# Fitting a minibinder to a TrkA family protein

The surface this binder covers is mostly helical, a patch of leucine, isoleucine, alanine and phenylalanine side chains with charged and polar residues nearby. It belongs to a TrkA family potassium uptake protein from a Chloroflexota bacterium.

Target sequence: MRVVIAGHDRLGIVMANILSESGHEVLIVEAEGRRLRSFPGHLVARPNVDVLEAQPTLDETMIAMDIRGADMFIAALRTPAENGLAALKAKLTYGVENVVAVVTNEALGKIYERFGIHAVNPYTLALSNLRDALGIDISDIGVLAAEQTIASVQNR

Starting minibinder, 65 residues long: MSAIERRLAILRARLRVLVEEAEATGDQQIKDLVPEVRREIRRLKRALPRARARRAAGLPPTILE

All the structures and binding effects described here are computed, and none has been measured. In each round, a script makes substitutions in the working design, meaning the best design so far. Target residues are always labelled as such, and all others belong to the binder.

## Round 1: E21D and D27E

What happens when two acids trade lengths, with E21D in helix 1 and D27E in the following loop?

Result: Predicted binding is reduced, so the starting design stays. D21 keeps the packing against target I111 and the salt bridge to target R114, while E27 still hydrogen-bonds to target N105. The contacts do not explain the loss.

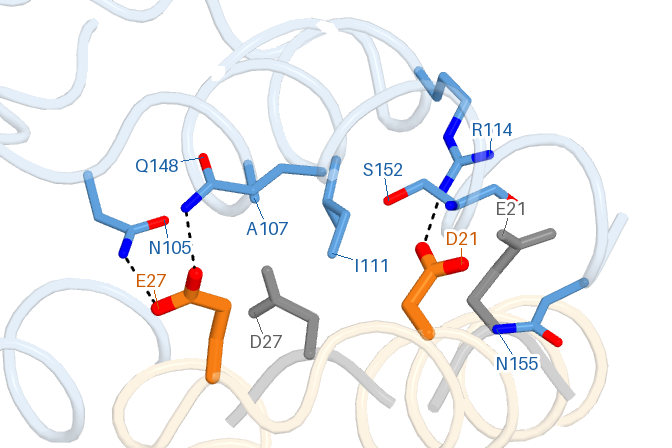
E21D and D27E near target N105, I111 and R114, with old side chains gray, new ones orange and target residues blue. Each close-up shows one of several predicted models, with close polar atoms joined by dashes; the discussion ignores those that don't recur across predictions.

## Round 2: R14W, E21H and Q29M

How does the binder fare with R14W and E21H in helix 1, plus Q29M in helix 2?

Result: Computed binding goes down sharply, and the variant cannot be placed reliably. Beforehand, R14 lies against target L92 and F115, E21 pairs with target R114, and Q29 meets target P80 and N105. A mostly neutral histidine probably forfeits the salt bridge, though any of the three could be responsible.

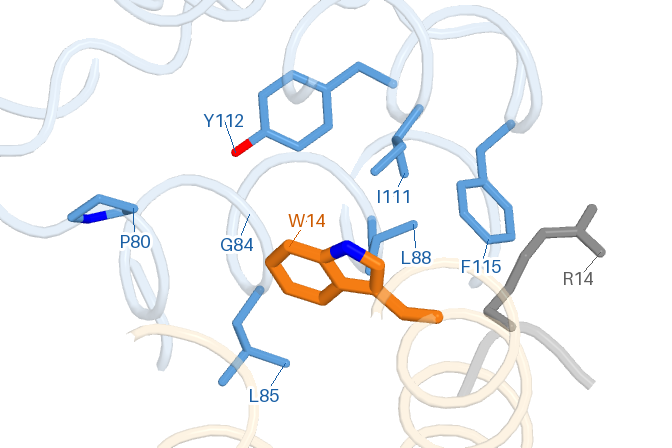
R14W with target residues including L88, I111 and F115.

## Round 3: I10L and E21Y

What do I10L and E21Y, both in helix 1, do together?

Result: The modelled interaction gets much weaker, leaving no dependable structure. Leucine reshapes the side chain that touches target L92, and tyrosine removes the charge facing target R114. The latter is the larger chemical change, but their effects are not separated.

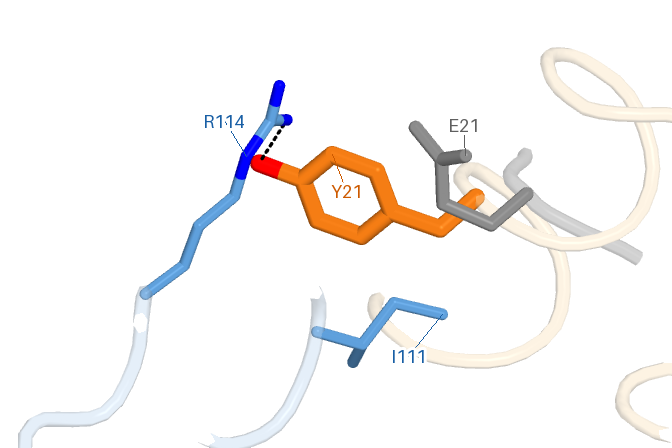
E21Y beside target I111 and R114.

## Round 4: Q29T, I30L and L64H

What follows from Q29T and I30L early in helix 2, with L64H in the tail?

Result: Predicted binding is far weaker, and the binder's position becomes uncertain. The original I30 nestles among target A107, L108 and I111, Q29 meets target P80 and N105, and L64 only grazes target D59. Altered branching at 29 or 30 may spoil a close fit.

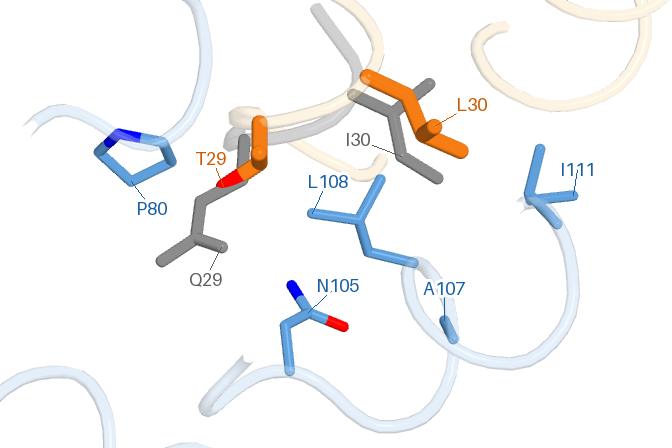
Q29T and I30L with target P80, N105, A107, L108 and I111.

## Round 5: D27H, I30K and R43P

Suppose the loop takes D27H while helix 2 takes I30K and R43P: which way does the prediction move?

Result: The variant scores far below the working design, with no clear docking arrangement. It replaces the hydrogen-bond partner of target N105, puts a charge where I30 meets nonpolar side chains, and removes R43's salt bridge to target D59. Proline also disrupts helices, so each substitution is a plausible cause.

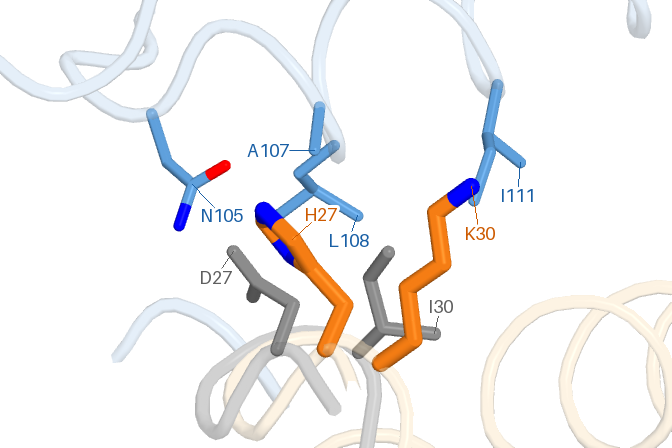
I30K and D27H, overlaid on the earlier pose, near target N105, A107, L108 and I111.

## Round 6: E21W and E36F

What if a glutamate in each helix turns aromatic, through E21W and E36F?

Result: Computed binding drops steeply, and no trustworthy complex emerges. In the working design, E21 pairs with target R114 and E36 rests on target A81 and L85. Lost charge or excess bulk could account for the drop.

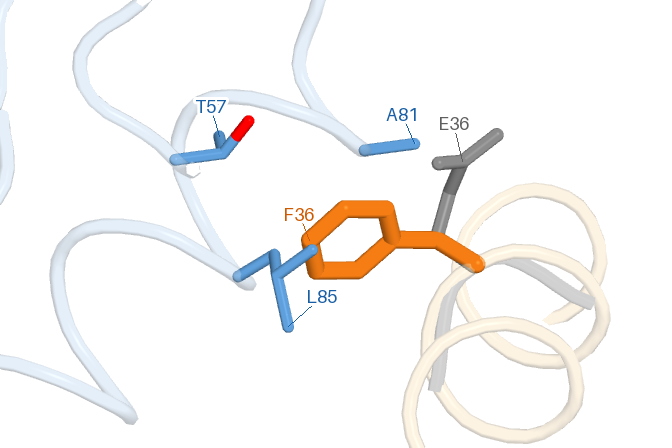
E36F, overlaid on the earlier pose, near target T57, A81 and L85.

## Round 7: E21R and L44Q

How does a charge reversal, E21R, play out alongside L44Q in helix 2?

Result: Predicted binding is greatly reduced, and the new contacts cannot be read. L44 has no lasting contact to lose, whereas arginine at 21 would face the positive target R114. Repulsion is a reasonable inference, although L44Q might also unsettle the binder's fold.

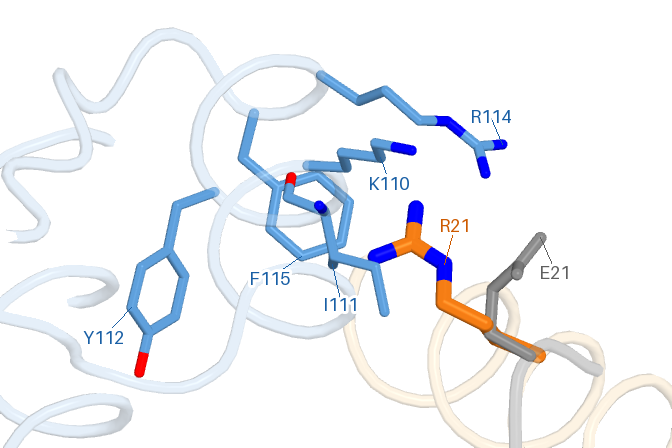
E21R, overlaid on the earlier pose, near target K110, I111 and R114.

## Round 8: R14T and E40V

What comes of a short, branched residue in each helix, R14T and E40V?

Result: The modelled interaction gets far weaker, without a settled placement. Threonine may fall short of target L92 and F115, which R14 reaches, and valine cannot reproduce E40's salt bridge to target K89. Both also favor helices less than the residues they replace.

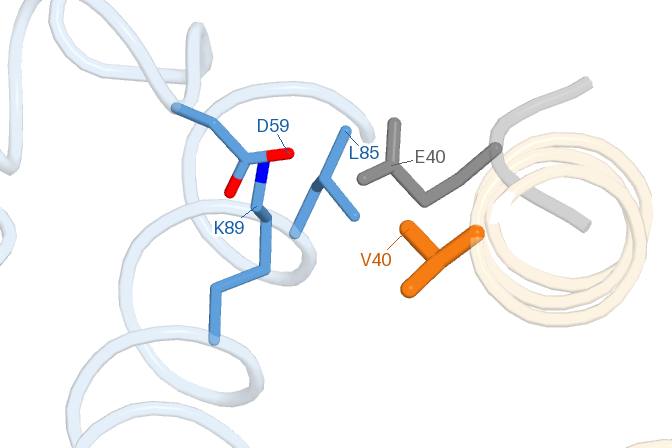
E40V beside target D59, L85 and K89.

## Round 9: K31R

Does exchanging one positive residue for another, K31R in helix 2, matter?

Result: Predicted binding is essentially unchanged, and the starting sequence remains the working design. Neither side chain makes steady contact with the target, which probably explains the indifference.

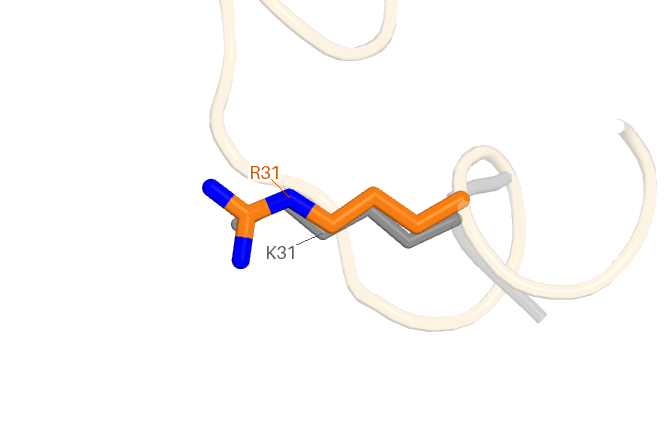
K31R, with no target residue close enough to draw.

## Round 10: R14I

What does R14I in helix 1 do by itself?

Result: Computed binding goes up greatly, and R14I enters the working design. Where arginine lies against target L92 and F115, isoleucine meets target L88 and L92. A compact hydrocarbon plausibly suits these leucines better than a long, charged side chain.

Other contacts shift too. R7 leaves the like-charged target R68 and settles against target D59, and D27 gains contact with target A107. Meanwhile, E36 approaches the like-charged target E82, and E40 loses its packing against target K89 but keeps the salt bridge.

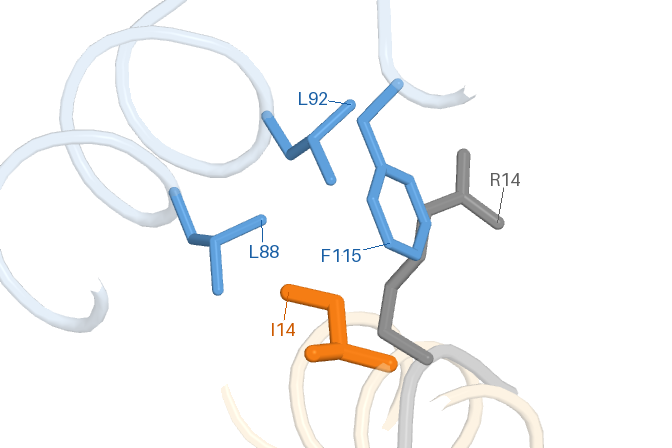
R14I with target L88, L92 and F115.

## Round 11: R7H, L18Y and V37I

Where do R7H and L18Y in helix 1, with V37I in helix 2, take this design?

Result: Predicted binding is much weaker, and the complex is too uncertain to interpret. R7 had touched target T93 and formed a salt bridge with target D59, which histidine is unlikely to preserve. L18 and V37 had only brushed target I111 and L85, respectively, but larger replacements might crowd their surroundings.

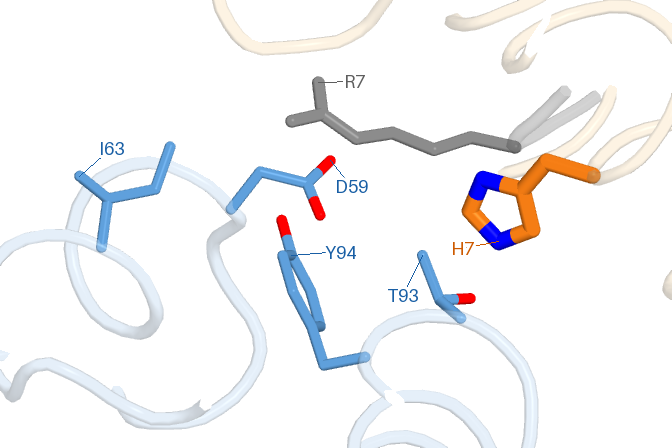
R7H near target D59, I63, T93 and Y94.

## Round 12: R7F and L64Y

What about an aromatic ring near each end of the chain, R7F and L64Y?

Result: The pair scores far below the working design and yields no reliable arrangement. Phenylalanine cannot form R7's salt bridge to target D59, and tyrosine enlarges a residue now resting against target D59 and E60. Either could contribute.

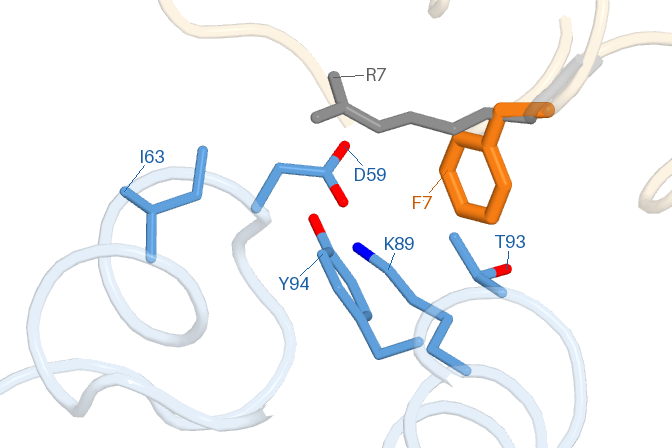
R7F, overlaid on the earlier pose, near target D59, T93 and Y94.

## Round 13: K31R, E40D and L44T

How does helix 2 respond to K31R, E40D and L44T together?

Result: Predicted binding is improved, and all three are carried forward. D40 keeps the salt bridge to target K89 and adds packing against it, while still touching target L85 and lying near the like-charged target D59. R31 has no steady contact, and T44 skims target D59 as leucine did. Elsewhere, L33 gains target L85 and R43 gains target L58. A snugger helix may explain the gain, but no single substitution can claim it.

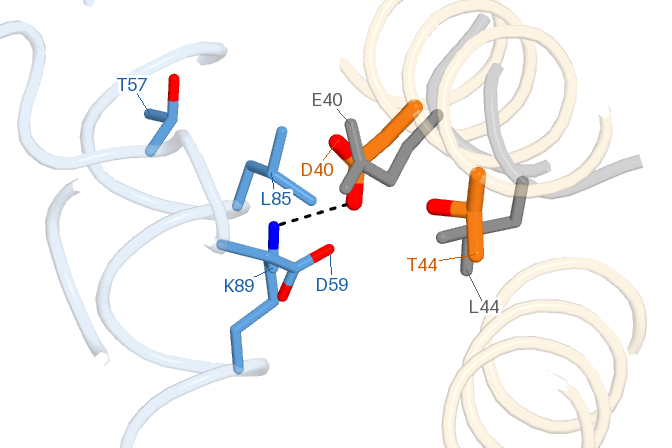
E40D and L44T with target T57, D59, L85 and K89.

## Round 14: P49A and I63A

What is the effect of two alanines, P49A in helix 2 and I63A in the tail?

Result: The modelled interaction gets stronger, and both join the working design. Position 49 has no steady target contact before or after, and the binder's A63 only grazes target I63, against which its isoleucine had packed. These contacts do not explain the gain. Removing proline may steady the helix, but that substitution is not tested alone.

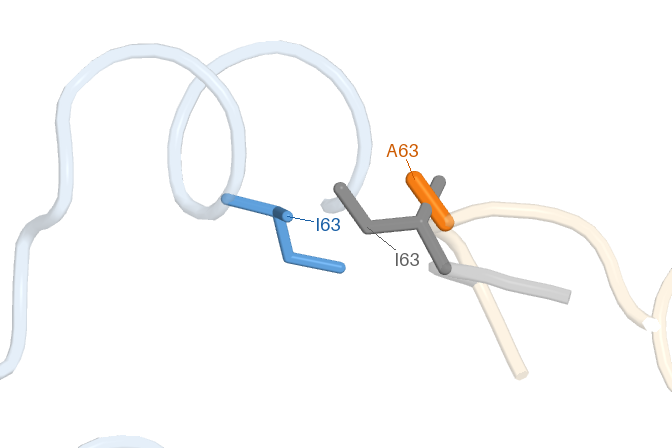
The binder's I63A beside target I63.

## Round 15: E21Y, E36D and D40E

What happens when three acidic positions change at once, through E21Y, E36D and D40E?

Result: Computed binding goes down a long way, with no credible placement. Tyrosine removes the charge paired with target R114, D36 shortens the side chain lying on target A81 and L85, and E40 restores the longer partner for target K89. Their shares of the loss are unknown.

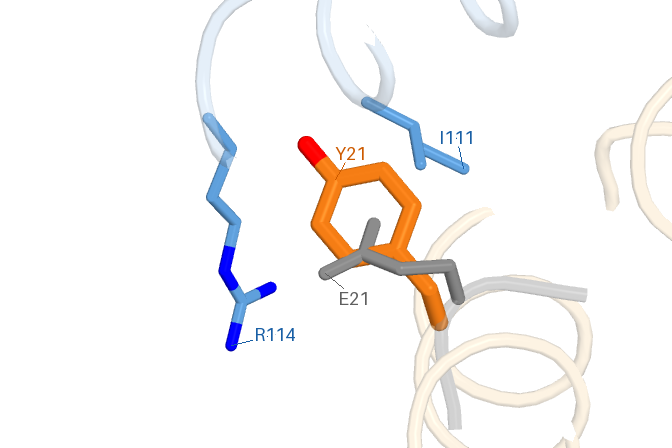
E21Y, overlaid on the earlier pose, beside target I111 and R114.

## Round 16: E21D

What does E21D do alone, keeping the charge on a side chain one carbon shorter?

Result: Predicted binding is sharply reduced, and the binder no longer docks convincingly. Glutamate's length seems to help it lie against target I111 while pairing with target R114. Aspartate makes both contacts in round 1, in a different sequence and with a milder loss, so it may reach them but fit less comfortably.

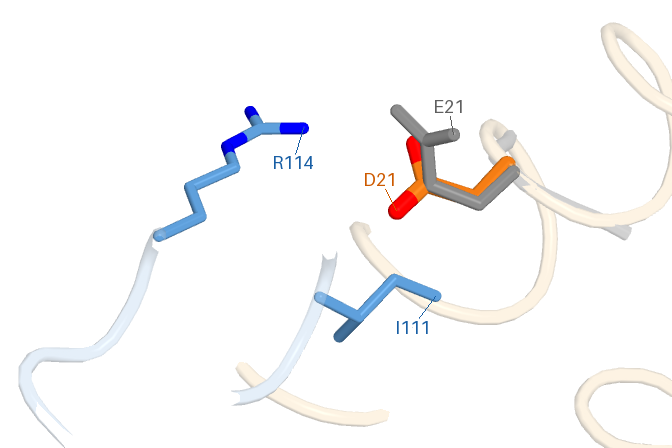
E21D, overlaid on the earlier pose, beside target I111 and R114.

## Round 17: E21W and V37M

How do the larger side chains of E21W and V37M fare?

Result: The variant scores far below the working design, and its position is unresolved. V37 makes only glancing contact with target L85, whereas replacing E21 gives up the salt bridge to target R114. That is the likelier cause, although methionine may contribute.

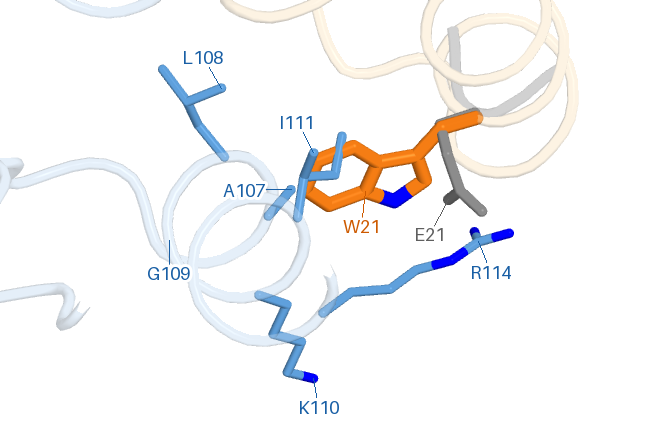
E21W, overlaid on the earlier pose, near target A107, I111 and R114.

## The resulting design

The best design is the one from round 14, carrying R14I, K31R, E40D, L44T, P49A and I63A. Its predicted binding is far stronger than the starting design's, and its interface is modelled with confidence.

Final sequence: MSAIERRLAILRAILRVLVEEAEATGDQQIRDLVPEVRRDIRRTKRALARARARRAAGLPPTALE

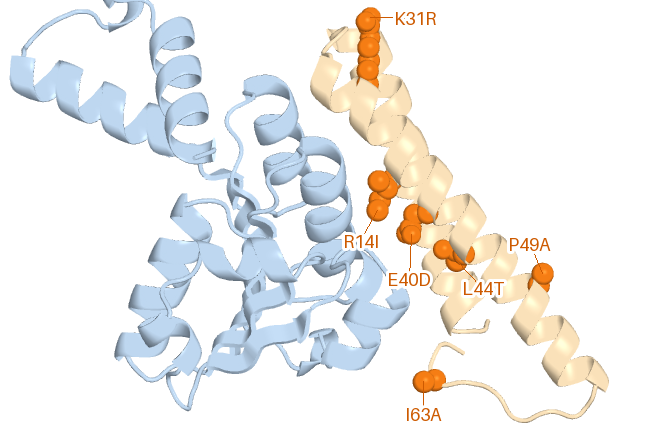
The whole final complex, with the target pale blue, the binder pale orange and side chains that differ from the start as orange spheres.

## What does this target want from a binder?

The predictions favor a nonpolar center built from aliphatic side chains. In helix 1, I10, I14, V17 and L18 cover target L88, L92, I111 and F115. In helix 2, I30 meets target A107, L108 and I111, and L33 meets target A81, G84 and L85. Isoleucine at 14 has the clearest support, since it brings a large computed gain alone.

Around that center, they favor matched polar partners, above all glutamate at 21 for target R114. Every variant replacing it scores lower, even the one with aspartate as its only change. With less direct support, they also favor arginine at 7 for target D59, aspartate at 27 for target N105, and an acid at 40, aspartate in the best design, for target K89.

The changes to avoid are shortening E21 or removing its charge and, on the evidence of combined substitutions only, aromatic rings at 7, 14, 18 or 36, a charge at 30, and proline within helix 2.